Student: The target is the bacterial hydroxyphenylacetyl-CoA thioesterase PaaI: MFAADEASQALGIKVLELKPGGALLEMTVSDTMVNGHGIAHGGFVFLLADTAFACACNYPGAVTVAASADITFVSPARIGEVLTARAVERHRYGRSGIYDVTVTCGERLVAEFRGNSRTLR

The starting nanobody is: EVQLVESGGGVVQPGGSLRLSCAASGFTFSSNAMYWYRQAAGIERELIASISIDGDTDYVDSVKGRFTISRDNSENTMYLQMNSLRAEDTGLYYCAKLKPVDIARVRNLLELFYWGQGTLVTVSS

Folding the sequences together gives this model.
Amino acid sequence: MFAADEASQALGIKVLELKPGGALLEMTVSDTMVNGHGIAHGGFVFLLADTAFACACNYPGAVTVAASADITFVSPARIGEVLTARAVERHRYGRSGIYDVTVTCGERLVAEFRGNSRTLR
Amino acid sequence: EVQLVESGGGVVQPGGSLRLSCAASGFTFSSNAMYWYRQAAGIERELIASISIDGDTDYVDSVKGRFTISRDNSENTMYLQMNSLRAEDTGLYYCAKLKPVDIARVRNLLELFYWGQGTLVTVSS
């Protein structure tokens, strides 16, 4: 999962908590992530949420991939802000799982993400 | 420097109990999730239990109902109470905490953690 993901680029995403079905990640919005108004491109917010989702569904070692994902951007993320992504497993059924990721800055909601996973076994 | 020092291992008969401790230093203990892993001979380290920053606990199925993870933030110490021990619980038990590293810079799961040196638990008659 982690070592093979060269697409993730070194964005400063840190893992703060990790358990089966759950993860807590953190990322500071850097100057390379923002437009001319200092607002993060949505793709970086999505990548943070997607990384949290991947951690939650693959830990401690299952090979599990995304089947689908969607995100709703609720408020902008600005340069210098510390974003927190909390992934929680909502359901598991067979080889599939449903996960929610909430992205916040402090108490402010930045995005809501839902991922549907498939364990490949 | 982050230090994790496990203690409490020993030899015990099947059905017995042991309590492991992990003394932690070099970081803000109360702000970190903590983990117990074990390693049997010839096998990769495997997660046993975790305890979150907020005290929420999680266990792998093989130890649920037999093991209890806990923490004392005032003593910077994590514990693992192991009851109803079985031969398959034999192994080296490690205390672990997540490193503050960019996830993209690690090559495998074990590189996400600082590790103690381990304490040996042997369950045999």

How does it sit?

Tutor: Its CDR3 lays L98 along target V15 to E17, hydrogen-bonds D102 to target G12, pairs the I103 backbone with target I13, and rests L109 against target F2 and Y59. Binder Y35, Y37 and I53 hydrogen-bond to target L18, Y59 and E17, respectively. Numbering is sequential along each chain, not an antibody scheme. All structures and outcomes here are computed, not measured. We compare each mutant with the reference, the best design so far.

Student: What happens to binding in the D102N mutant?

Tutor: It likely goes down. This CDR3 residue trades its hydrogen bond to the target's G12 backbone for one to Q9. Asparagine is about the size of aspartate but neutral, suggesting that charge matters here.

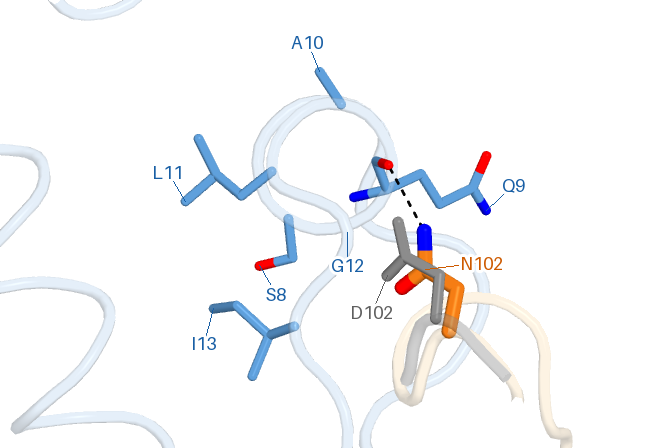
D102N beside target S8 to I13, with the old side chain gray, the new one orange and target residues blue. Each close-up shows one of several predicted models, with close polar atoms joined by dashes; the discussion ignores those that don't recur across predictions.

Student: So if I introduce D102K, does binding go down?

Tutor: Yes, it is predicted to drop sharply, with no reliable placement for the nanobody. A long, positive lysine probably cannot replace aspartate as a hydrogen-bond acceptor at target G12.

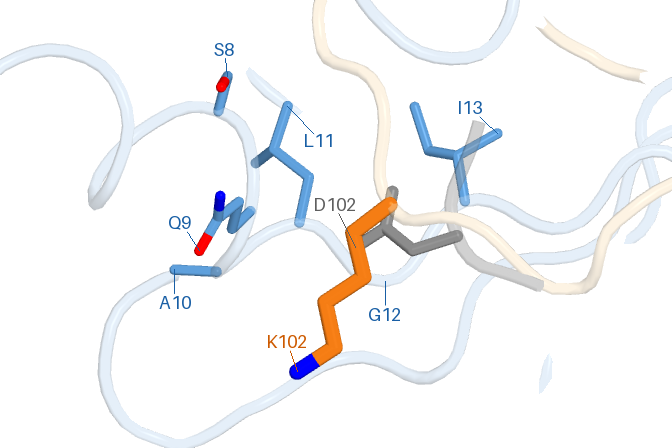
D102K with the target loop around G12.

Student: Will the target be bound less tightly after I103W+F113Y?

Tutor: Yes, far less tightly, by prediction, and no convincing complex emerges. In the reference CDR3, I103 nestles among target F2, I13, V15 and T51, while F113 grazes target Y59. Tryptophan may overfill the isoleucine's space, but neither swap is tested alone.

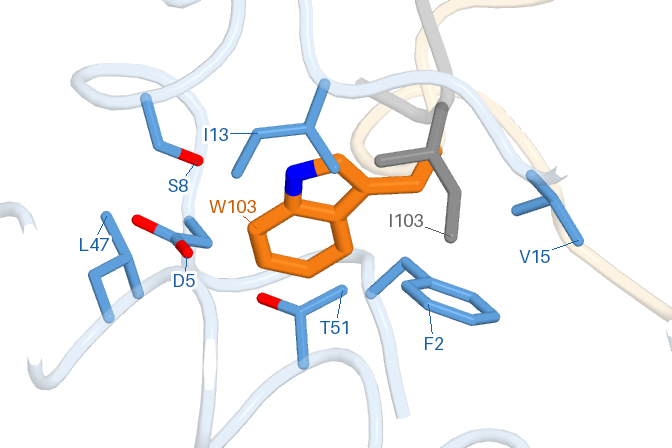
I103W among target F2, I13, V15 and T51.

Student: Before I put A104L on the order sheet, does it hurt binding?

Tutor: No, it is predicted to help. The CDR3 alanine only brushes target Q9, whereas leucine reaches L11 and I13, plausibly burying more hydrophobic surface. Binder R105 also picks up target A10. This mutant becomes the reference.

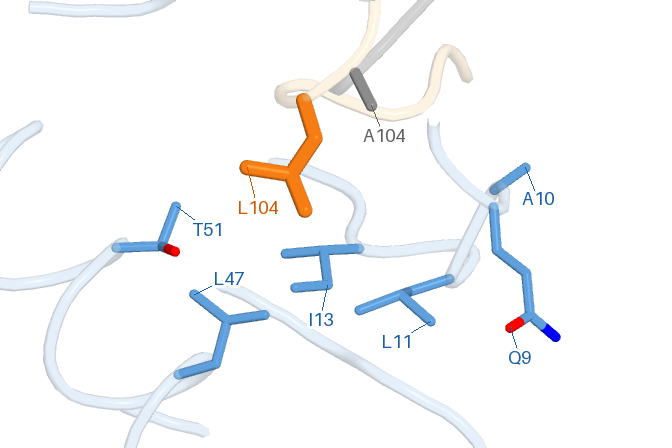
A104L near target Q9, L11 and I13.

Student: What happens to binding with D102S?

Tutor: It likely falls steeply. The reference aspartate now hydrogen-bonds to the backbone of target L11 and G12, while with serine the binding mode is uncertain. Serine is polar, but presumably lacks the reach and charge this loop favors.

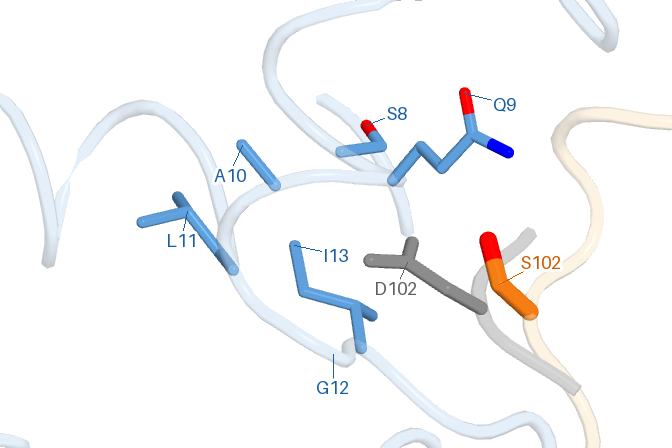
D102S beside target L11, G12 and I13.

Student: If I introduce R105P, does binding go down?

Tutor: Yes, predicted binding drops. This CDR3 position lets go of target A10. Binder L47 and I53 also lose target P60 and E17, and binder F113 shifts from target Y59 to L18. Proline's rigid ring may reshape the loop and unsettle the wider fit.

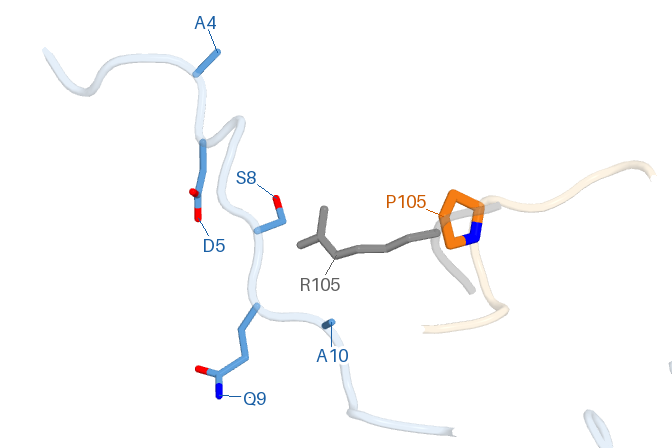
R105P near target S8, Q9 and A10.

Student: Will the target be held less tightly after L98I+D102E?

Tutor: No, about equally tightly in the prediction. I98 exchanges target L16 for L18, and E102 keeps the bonds to the target backbone while adding I13. Binder Y35, L47 and L104 lose some packing, perhaps offsetting that gain. The pair preserves a hydrophobe and an acid, which may explain the tolerance. The reference stays.

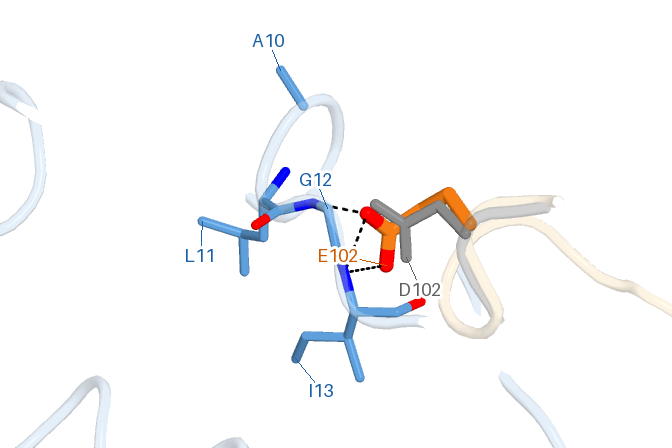
D102E with target A10 to I13.

Student: Before I order D58Q, does it hurt binding?

Tutor: No, it is computed to be essentially neutral, and is not kept. This CDR2 residue loses its salt bridge to target K19 but still lies against it, and binder I53 loses its packing with target E17. That salt bridge appears dispensable.

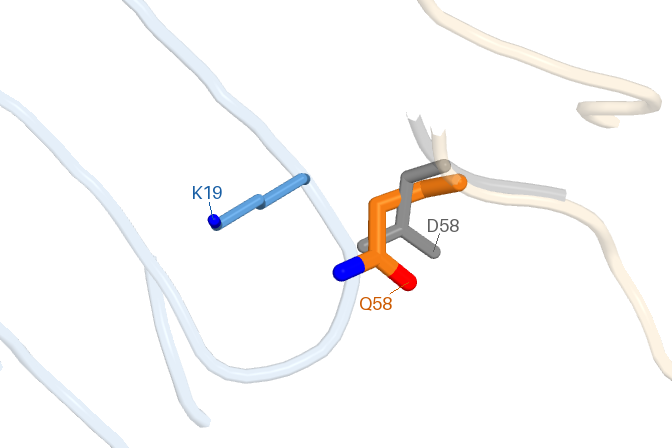
D58Q next to target K19.

Student: What happens to binding in the V106L mutant?

Tutor: It likely goes down. The CDR3 valine skims target F2 and A3, but leucine finds no lasting partner. Binder L112 gains target V15, while binder I53 loses packing with target E17. These small shifts do not clearly explain the decline.

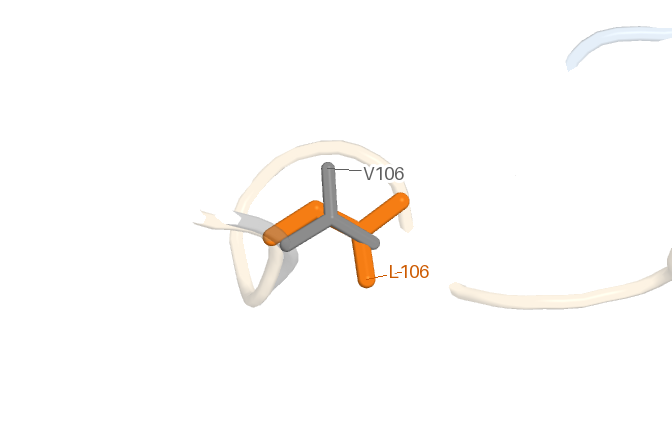
V106L, with no target residue near enough to draw.

Student: So with S50W+L98W, does binding go down?

Tutor: Yes, a large drop is predicted, with no dependable bound arrangement. In the reference, CDR2's S50 hardly reaches target K19, and L98 fits against the target strand at V15 to E17. Either bulky tryptophan, or both, could crowd that strand.

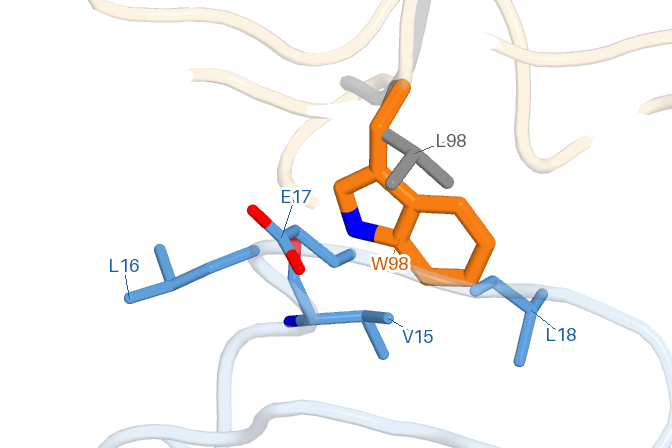
L98W laid onto the earlier design's pose, beside target V15 to L18.

Student: Will the target be bound less tightly after S52Y+D58H?

Tutor: No, more tightly, according to the prediction. In CDR2, S52 scarcely meets target E17, whereas tyrosine lies along E17 and K19 and hydrogen-bonds to the L18 backbone. H58 gives up the salt bridge with target K19 and rests on P20. Binder F113 gains target L18, while binder I53 loses packing with target E17. The rings may cover this stretch better, though their contributions cannot be separated. Both swaps join A104L in the reference.

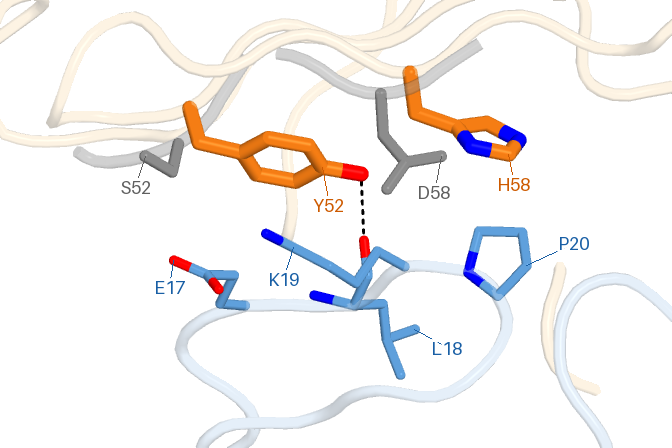
S52Y+D58H along target E17 to P20.

Student: Before L98K+L109V goes on the order sheet, does it hurt binding?

Tutor: Yes, predicted binding suffers badly, and the nanobody has no clear docking position. Lysine would put a charge where L98 meets target V15 to L18, a largely hydrophobic stretch. Valine shortens the side chain that reaches target Y59. Either could be responsible.

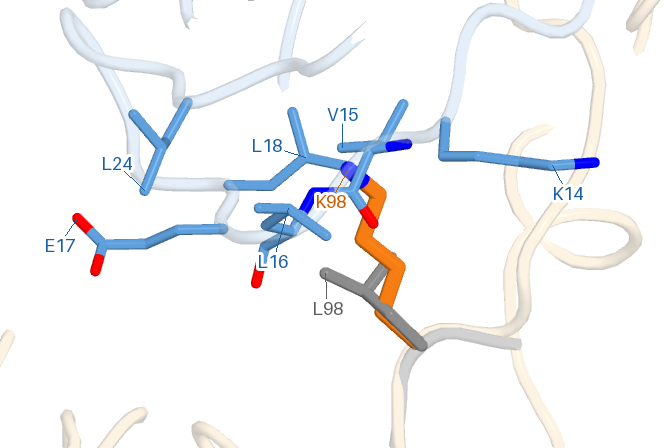
L98K laid onto the earlier design's pose, near target K14 to L18.

Student: What happens to binding with L109F?

Tutor: It likely goes up. The reference leucine contacts only target Y59, while phenylalanine also reaches M1, F2, L18, C55, N58 and P60. Its broad ring seems to fill a mostly nonpolar hollow that leucine leaves partly empty. Nearby in CDR3, V106 and R107 settle against target F2 and A4. L109F is carried forward.

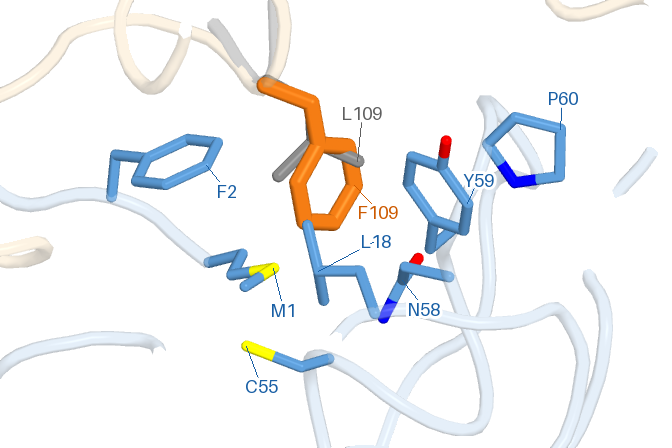
L109F among target F2, L18, C55, Y59 and P60.

Student: If I introduce Y52I+L104F, does binding go down?

Tutor: No, it is expected to hold steady. I52 keeps target E17 but loses K19 and L18, including the hydrogen bond. F104 retains leucine's contacts with target S8, L11 and I13, and adds target L47 and T51. Loss and gain may cancel. The reference is unchanged.

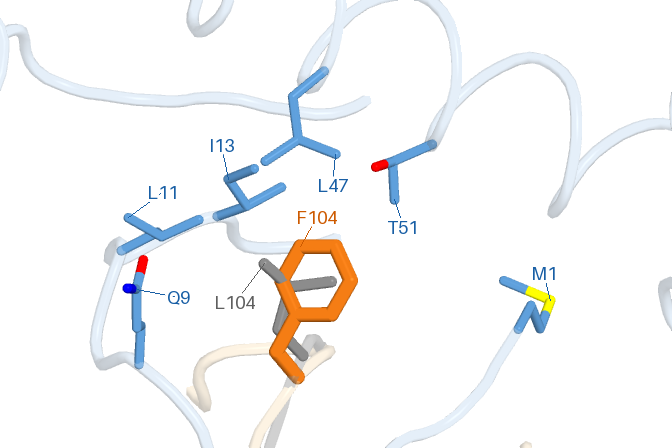
L104F with target L11, I13, L47 and T51.

Student: Will the target be held less tightly after D102I+L112V?

Tutor: Yes, the modelled grip is far weaker. I102 touches target S8, I13 and V15, but its side chain cannot hydrogen-bond to L11 and G12. Binder I103 also loses its backbone pairing and packing with target I13, and V112 leaves target V15. Gains elsewhere, such as binder L104 reaching target T51, do not compensate. Losing the acid fits the earlier D102 results, though L112V may contribute.

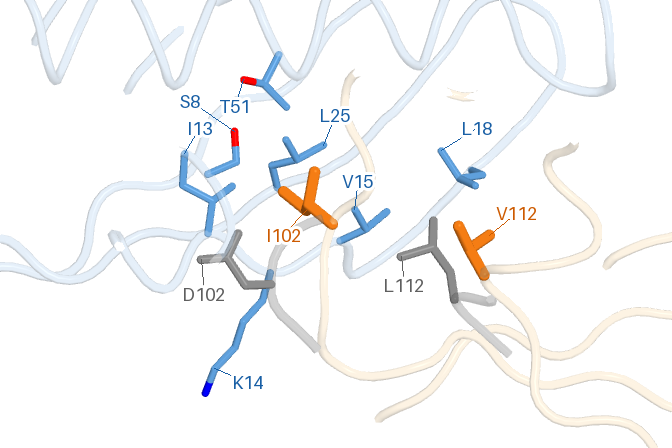
D102I+L112V near target S8, I13, V15 and L18.

Student: Before I order R105Q, does it hurt binding?

Tutor: No, it is predicted to be essentially neutral, so the reference stands. Arginine now only grazes target A10, glutamine merely brushes target F2 and S8, and binder R107 loses target A4. This side chain seems to matter little, so proline's penalty plausibly comes from the backbone.

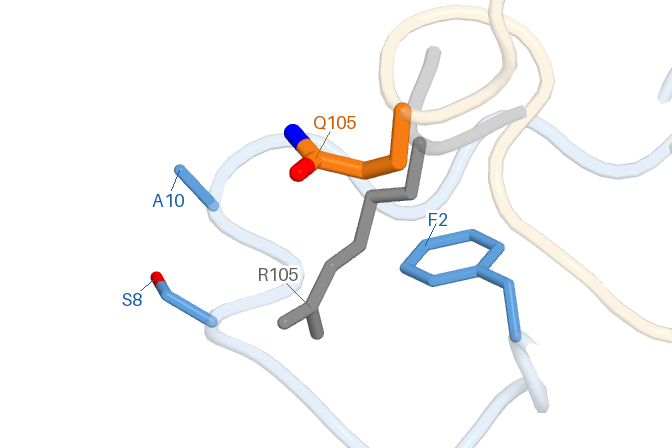
R105Q with target F2, S8 and A10.

Student: Which design comes out best overall?

Tutor: The one carrying S52Y+D58H+A104L+L109F, predicted to bind far better than the start, with a confidently modelled interface: EVQLVESGGGVVQPGGSLRLSCAASGFTFSSNAMYWYRQAAGIERELIASIYIDGDTHYVDSVKGRFTISRDNSENTMYLQMNSLRAEDTGLYYCAKLKPVDILRVRNFLELFYWGQGTLVTVSS

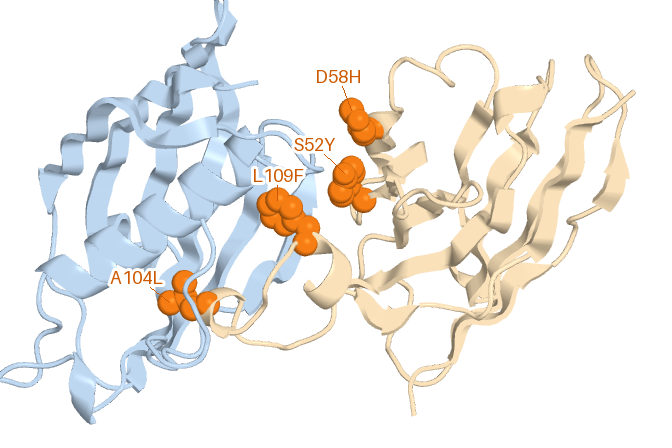
The whole final complex, with the target pale blue, the binder pale orange and side chains that differ from the start as orange spheres.

Student: What does this target want from a binder?

Tutor: The predictions favor a hydrophobic CDR3 anchored by hydrogen bonds to the target's backbone. That means an acid at binder position 102 facing target L11 and G12, with binder I103 paired to target I13. They favor a sizeable hydrophobe at binder 104, phenylalanine at 109 beside target Y59, and a leucine-sized aliphatic residue at 98 along the target strand. In CDR2, Y52 and H58 together suit target E17 to P20, while binder Y35 and Y37 keep their hydrogen bonds to target L18 and Y59. Charge at binder 58 or 105 looks optional.

On the binder, the predictions argue against neutral or positive residues at 102, proline at 105 and leucine at 106. Tryptophan at 50, 98 or 103, lysine at 98 and valine at 109 also look risky, though that evidence comes only from paired swaps.